Student: The target is a NIPSNAP domain-containing protein from Bacteroidota, possibly just one domain of it: MYIVRDIFQLKFGMFKEAIAAMRKASKHNLLPSQQFTILSDFTGDAYRLVLESNYSSLAEFEHFLTHGMADPKWQEFYGEFKNYIVSSHREIMKRHDVS

The starting nanobody, numbered sequentially, is: QVQLVESGGGLVQAGGSLRLSCAASGSTFRIELMGWYRQAPGKERELVAAISSLTGRRYYADSVKGRFTISRDNAKNTVYLQMNSLKPEDTAVYYCAAPLSDAFGLYWGQGTQVTVSS

Predicted complex (target, then binder):
Amino acid sequence: MYIVRDIFQLKFGMFKEAIAAMRKASKHNLLPSQQFTILSDFTGDAYRLVLESNYSSLAEFEHFLTHGMADPKWQEFYGEFKNYIVSSHREIMKRHDVS
Amino acid sequence: QVQLVESGGGLVQAGGSLRLSCAASGSTFRIELMGWYRQAPGKERELVAAISSLTGRRYYADSVKGRFTISRDNAKNTVYLQMNSLKPEDTAVYYCAAPLSDAFGLYWGQGTQVTVSS
């Protein structure tokens, strides 16, 4: 199980717009995996939005990179969404079950 | 900002070969995957081949398997598409593309025309 976090630094005052764009993308099944969570700072740097996606394999993530992101509807979503962010970065983590 | 520059397109007879190159420059971004897409007139853009720096995996469309080979020169940040046994159906504009880890988007090159005559 891999967890991919896309961490967006939002423009000041753009939180509602960023969330609305993500909600619209979710309704159109454009988000990268079937299991995802959207997080924001409760404490921390402020003005961050985190998309956390779960993948059973890196091949599943690579499929999103090659097909999902090439979808014209994805490109339309991103064309809007990028106006709300200053920068982003990605963290790829492997889940370990310790129970 | 990343620039993707394609080269190597042209006119070739059926059965011939071409080698496309895509050089990425002008960025400190990590490029986790690079791919080739093609678009024929009146058709949707389709994935042709991709190579992952995350896993080393190579992906190919069924229509090109066994004829096309993708490779990467990590030192030059360049991806190559060797196209053998070309068919008229391979005629299209070929685009290099990369999903960028710090842009959350797909970055496209300008495209290079490949024309395969019968």

Tutor: All structures and binding changes here are computed predictions, not measurements.

Student: The first trial puts tyrosine in place of the binder's Ser52, which hydrogen-bonds to target Glu62. Does it outrank the starting template?

Tutor: The template is predicted to bind more strongly. Tyrosine reaches target Thr66, but neither it nor the binder's Tyr59 now hydrogen-bonds to Glu62. The ring probably crowds this polar cluster.

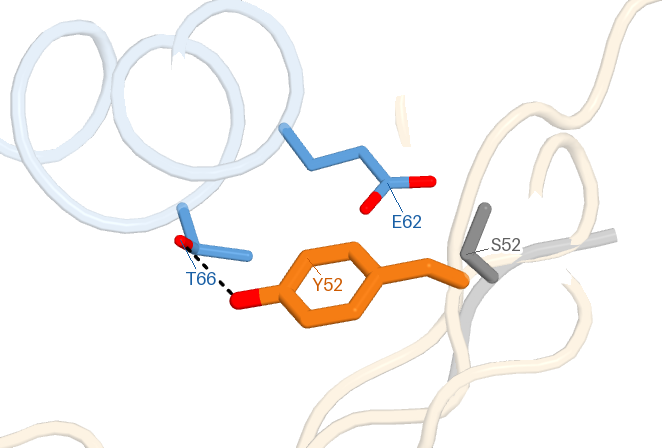
Tyrosine in place of Ser52 near target Glu62 and Thr66, with the old side chain gray, the new orange and the target blue. Throughout, dashed lines are the polar contacts of just the one model drawn; only those that persist from model to model count as bonds in the text.

Student: In the binder's CDR3 loop, Ser101 pairs backbones with target Arg90, and Phe104 fills a pocket including target Phe8, Trp74 and Phe77. Would glutamine and aspartate in their respective places hurt or help?

Tutor: Hurt, by prediction, and no reliable pose emerges. Burying a charge among aromatic rings is a plausible cause, though glutamine may contribute.

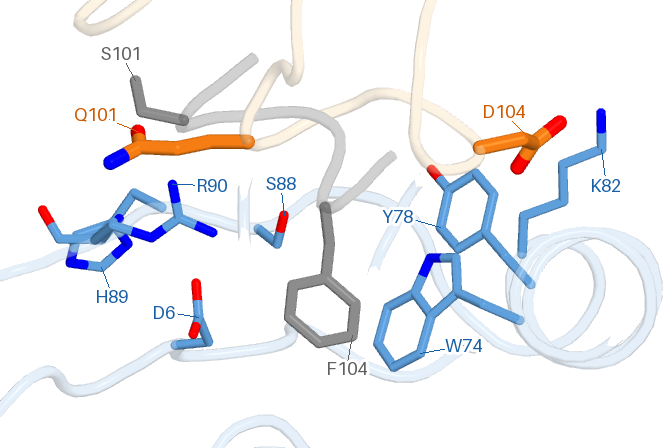
Aspartate at 104 and glutamine at 101, overlaid on the template's pose near target Asp6, Trp74 and Arg90.

Student: Is histidine in place of Asp102, whose backbone bonds to target Ser88, worth making?

Tutor: No, predicted binding is far worse, with no dependable pose. A backbone bond doesn't explain this, but aspartate may help shape the loop.

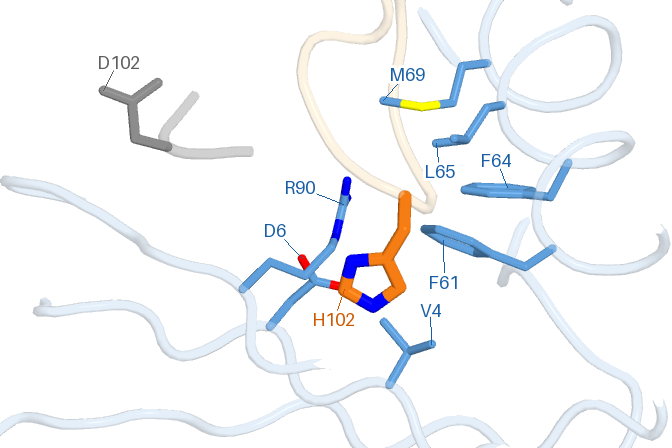
Histidine at 102, overlaid on the template's pose near target Asp6, Leu65 and Arg90.

Student: Rank alanine in place of Leu100, which has no steady contact, plus methionine in place of the pocket residue Phe104.

Tutor: The variant is predicted stronger and becomes the template. The backbones of Ala100 and Ala103 now bond to target Arg90, while Met104 occupies the pocket and adds backbone bonds to target Trp74 and Tyr78. The loop may settle more closely, through either mutation or both.

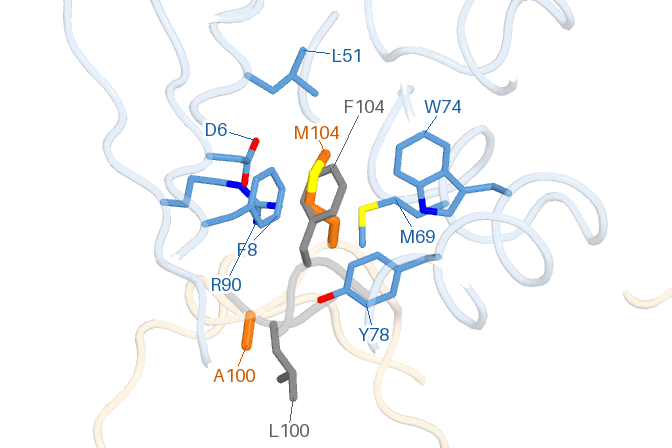
Methionine at 104 and alanine at 100, with target Phe8, Trp74, Tyr78 and Arg90.

Student: Would tyrosine in place of Arg57, a CDR2 residue salt-bridged to target Glu62, make binding worse or better?

Tutor: Far worse, the prediction says, and the pose becomes uncertain. Losing the positive charge beside that glutamate may be responsible.

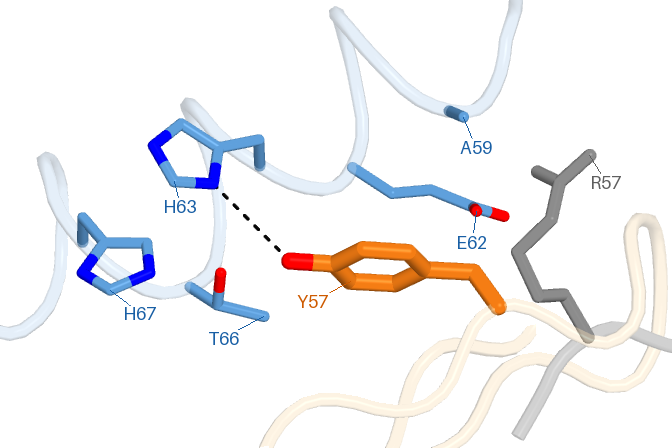
Tyrosine at 57, with target Ala59, Glu62 and Thr66.

Student: The binder's Pro99 rests against target Leu65. Is alanine in its place worth synthesizing?

Tutor: Yes, predicted binding is far better, so this becomes the template. Alanine touches the same leucine, so contacts don't explain the gain. Removing proline's ring may let CDR3 adopt a better shape.

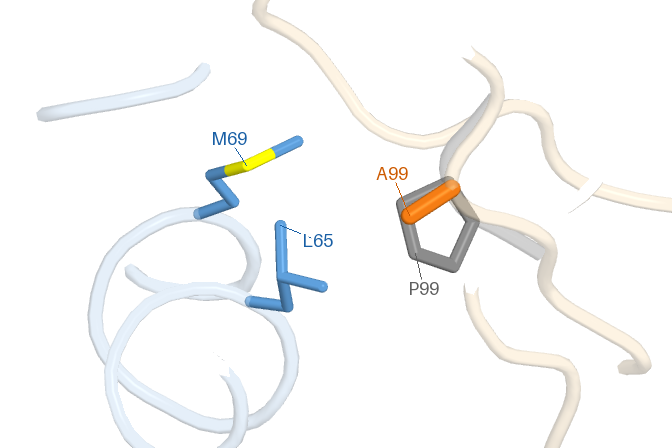
Alanine at 99, with target Leu65 and Met69.

Student: Arg30, in CDR1, only grazes target Arg90 and Ile92, while Ala103's backbone bonds to that arginine. How do histidine in place of Arg30 and tyrosine in place of Ala103 rank?

Tutor: They look equivalent in the prediction, and the template stays. Histidine finds no lasting contact. Tyrosine lies against target Tyr78, but backbone bonds to Arg90 and Tyr78 disappear, perhaps cancelling the gain.

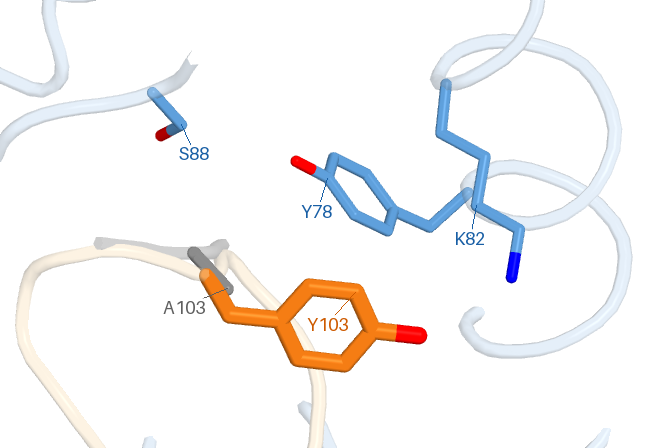
Tyrosine at 103, with target Tyr78, Lys82 and Ser88.

Student: Leu54 touches target Phe61 and Ile92, and Arg57 now just brushes target Ala59 and Glu62. Would arginine in place of Leu54 with lysine in place of Arg57 hurt or help?

Tutor: Predicted binding is far worse. Arg54 forms a salt bridge with Glu62 but leaves the hydrophobic patch, and Lys57 holds nothing steadily. The bridge apparently cannot repay those losses.

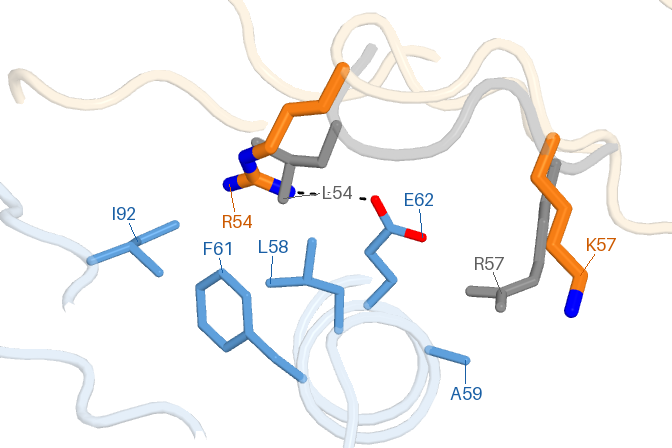
Arginine at 54 and lysine at 57, with target Phe61, Glu62 and Ile92.

Student: Is threonine in place of Ser101, the backbone partner of target Arg90, worth making?

Tutor: Probably not; predicted binding looks unchanged, so the template stays. The pairing survives, presumably because it needs no particular side chain, while neighboring backbone bonds merely rearrange.

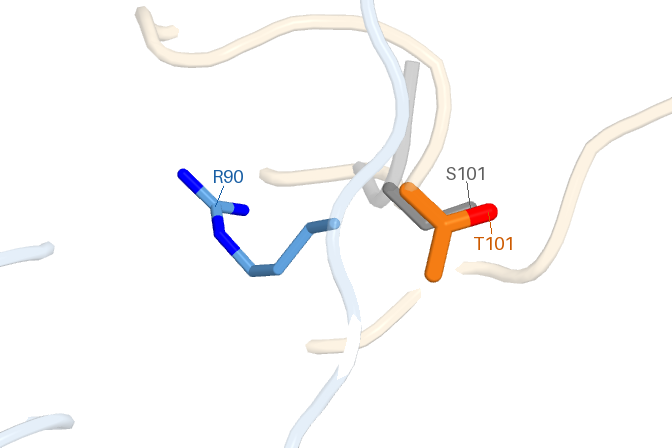
Threonine at 101, with target Arg90.

Student: Rank that same threonine combined with serine in place of Ala103, also bonded to target Arg90, and isoleucine in place of Met104 in the pocket.

Tutor: The variant is predicted stronger, and all three mutations enter the template. Thr101 leans on Arg90, Ser103 adds a hydrogen bond to target Tyr78, and Ile104 reaches target Phe81 while letting go of Leu51. Threonine alone was neutral, so the new bond or the branched side chain's fit probably matters.

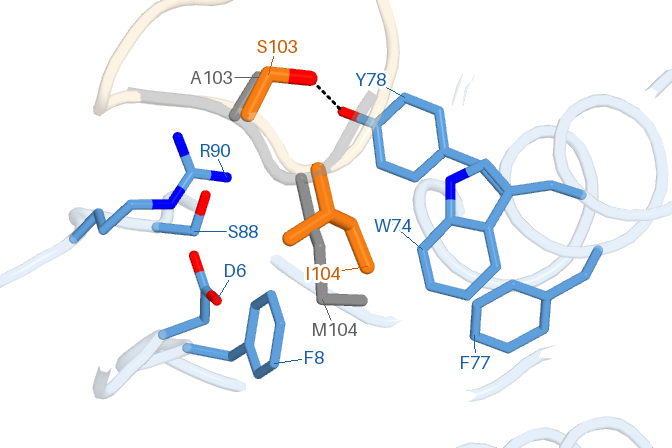
Isoleucine at 104 and serine at 103, with target Phe8, Trp74, Phe77, Tyr78 and Arg90.

Student: Ser52 bonds to target Glu62, Ser103 to target Tyr78, and Ile104 fills the pocket. Would alanine in place of Ser52, with valine at both 103 and 104, be worse or better?

Tutor: Worse, as modelled. Both hydroxyl bonds vanish, Val104 falls short of target Phe77 and Phe81, and the binder's Leu54 leaves its patch. Any of these could contribute.

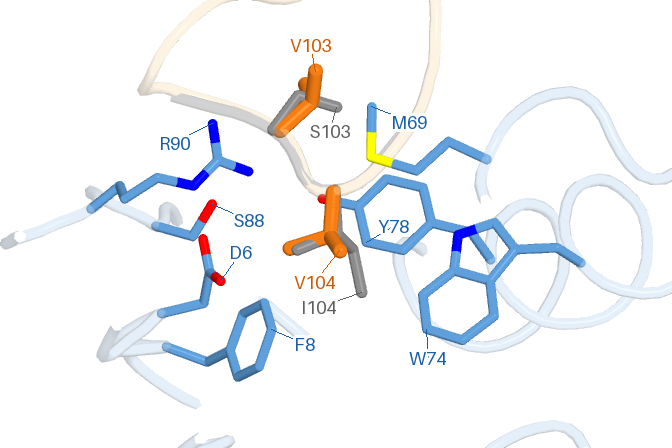
Valines at 103 and 104, with target Phe8, Trp74, Tyr78 and Arg90.

Student: Leu33 lies against target Glu62 and Thr66. Is asparagine in its place, with histidine in place of the pocket's Ile104, worth synthesizing?

Tutor: No, it is expected to bind far worse, and no convincing pose appears. Both mutations make nonpolar contact points polar, which probably makes them costlier to bury.

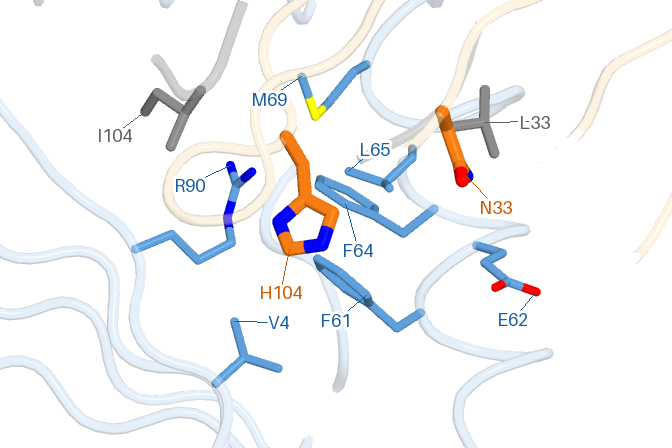
Histidine at 104 and asparagine at 33, overlaid on the template's pose near target Phe61, Glu62 and Leu65.

Student: Rank leucine in place of Ile104 in the pocket, plus isoleucine in place of Gly105, which skims target Met69 and Tyr78.

Tutor: The prediction favors the template. Ile105 meets target Gln75 and Tyr78, but Leu104 misses Phe77 and Phe81, and the binder's Ser103 loses its Tyr78 bond. Pocket shape or glycine's flexibility may matter.

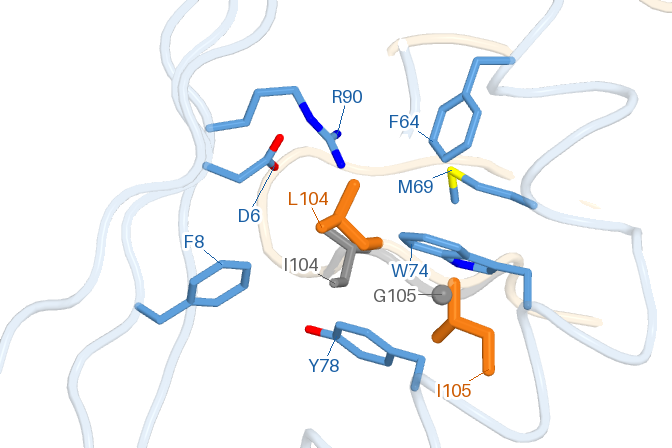
Leucine at 104 and isoleucine at 105, with target Phe8, Met69, Trp74 and Tyr78.

Student: Take glutamate in place of Leu33, glutamine in place of Asp102 and phenylalanine in place of Ile104. The old residues meet target Glu62, Ser88 and the pocket, respectively. Worse or better?

Tutor: Far worse by prediction, without a trustworthy pose. Phenylalanine fitted the starting design, so suspicion falls more on losing aspartate or placing a negative charge beside Glu62.

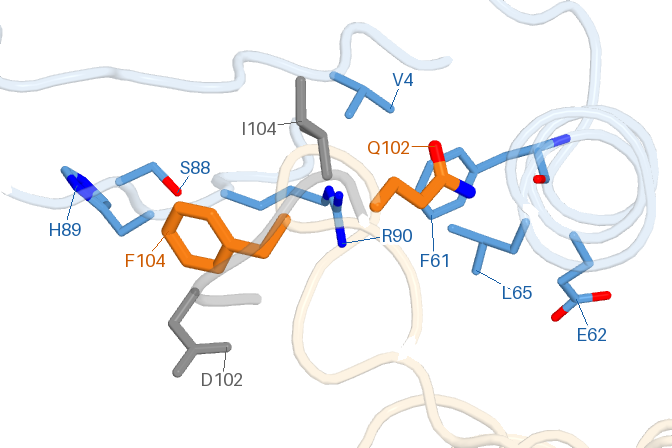
Phenylalanine at 104 and glutamine at 102, overlaid on the template's pose near target Leu65, Ser88 and Arg90.

Student: Glu32 salt-bridges to target Arg90, while Ser52 and Asp102 bond to target Glu62 and Ser88. Is it worth making tyrosine in place of both Glu32 and Asp102, with asparagine in place of Ser52?

Tutor: No, computed binding is far worse and the pose is unresolved. Three polar anchors change together, including loss of the charge facing Arg90, so blame can't be divided.

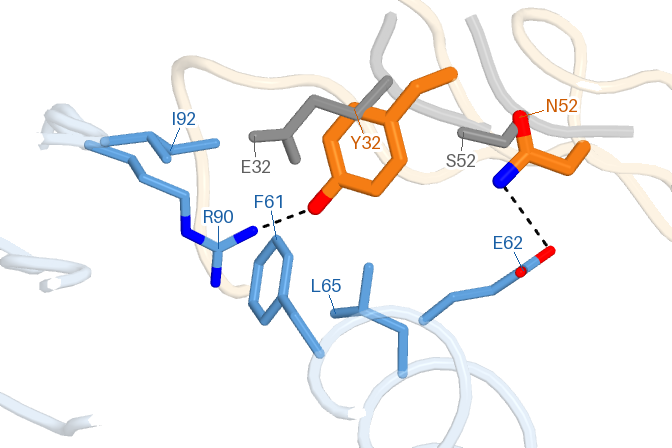
Tyrosine at 32 and asparagine at 52, with target Glu62 and Arg90.

Student: Rank tyrosine in place of Ser103, the partner of target Tyr78, plus tryptophan in place of Ile104 in the pocket.

Tutor: The template is predicted stronger. Tryptophan reaches further, to target Met22, Leu31 and Leu51, but its backbone bonds to Ser88 instead of Trp74. Tyr103 touches Tyr78 without bonding to it or Arg90. The added bulk may displace the loop.

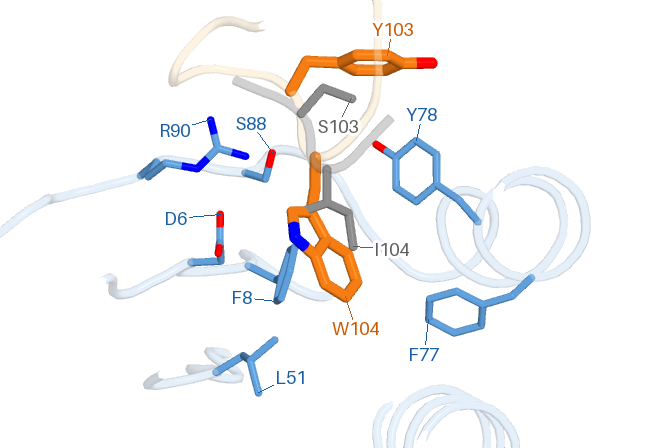
Tryptophan at 104 and tyrosine at 103, with target Phe8, Leu51, Tyr78 and Ser88.

Student: Would serine in place of the buried Ile104, with arginine in place of the lightly touching Gly105, hurt or help?

Tutor: Hurt, according to the prediction. Serine hydrogen-bonds to target Asp6 and arginine rests on target Tyr78, but packing against Phe77 and Phe81 goes. A polar bond seems poor compensation for an underfilled pocket.

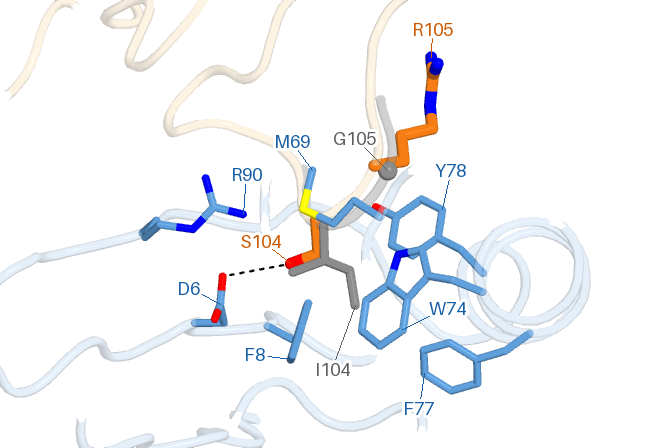
Serine at 104 and arginine at 105, with target Asp6, Phe8, Phe77 and Tyr78.

Student: Consider lysine in place of Ser52, glutamine in place of Asp102 and tyrosine in place of Ile104, the residues meeting target Glu62, Ser88 and the pocket. Worth synthesizing?

Tutor: No, predicted binding is far worse, with no credible pose. Lysine could complement Glu62 but may not fit, and every replacement of Asp102 has accompanied a steep drop.

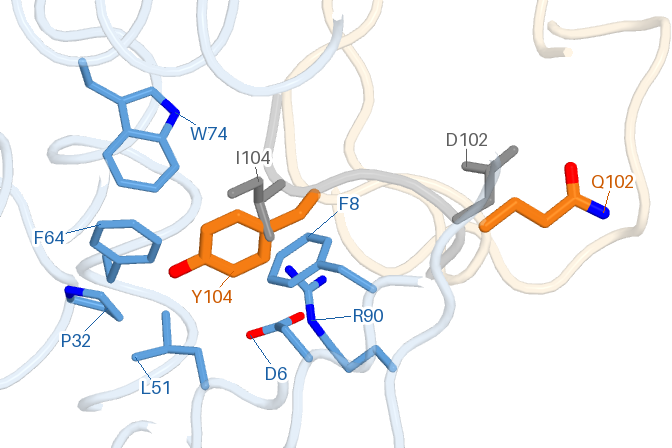
Tyrosine at 104 and glutamine at 102, with target Asp6, Phe8, Trp74 and Arg90.

Student: Rank phenylalanine in place of Leu54, tyrosine in place of Ala99 and serine in place of Thr101. The old residues touch target Phe61 and Ile92, Leu65, and Arg90, respectively.

Tutor: The template is predicted far stronger. Phe54 keeps its patch, Ser101 keeps the backbone pairing, and Tyr99 adds target Thr66, Met69 and a bond to Leu65's backbone. The small packing losses, at Arg90 and Glu62, hardly explain the drop. Since alanine helped at 99, tyrosine may strain the loop.

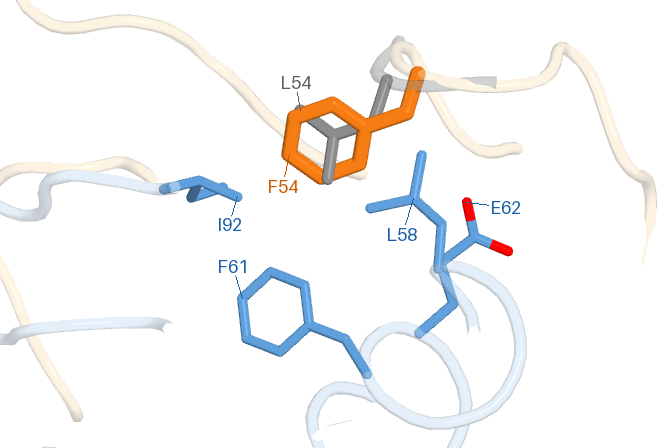
Phenylalanine at 54, with target Leu58, Phe61, Glu62 and Ile92.

Student: Which design is best overall?

Tutor: The template carrying Ala99, Ala100, Thr101, Ser103 and Ile104, predicted to bind far better than the start: QVQLVESGGGLVQAGGSLRLSCAASGSTFRIELMGWYRQAPGKERELVAAISSLTGRRYYADSVKGRFTISRDNAKNTVYLQMNSLKPEDTAVYYCAAAATDSIGLYWGQGTQVTVSS

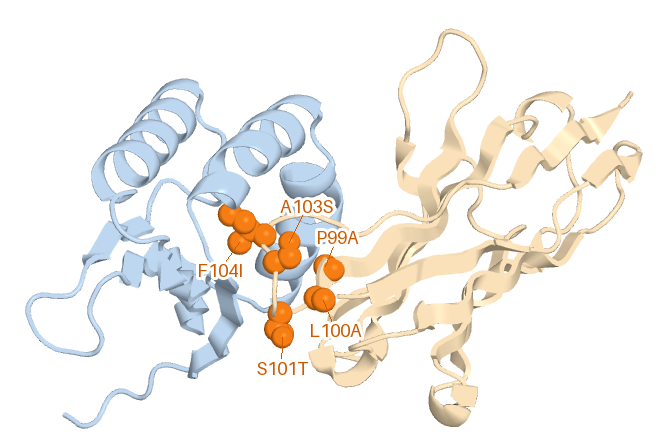
The final complex, with the target pale blue, the binder pale orange and the changed side chains as orange spheres.

Student: What does this target want from a binder?

Tutor: The predictions favor a CDR3 that lays its backbone along target Arg90 and Ser88, with alanine at 99, aspartate at 102, and serine or threonine at 101. They also favor isoleucine at 104 in the aromatic pocket and serine at 103 facing target Tyr78, though neither was tested alone.

Around target Glu62, they favor the binder's small Ser52 and charged Arg57, supported by Thr55 and Tyr59. The best design also keeps Glu32 opposite target Arg90, and leucines at 33 and 54 for packing.

They argue against proline at 99, replacing Asp102, bulk at 52 and polar residues in the pocket, and probably against large rings at 99. Extra contacts alone don't ensure better predicted binding.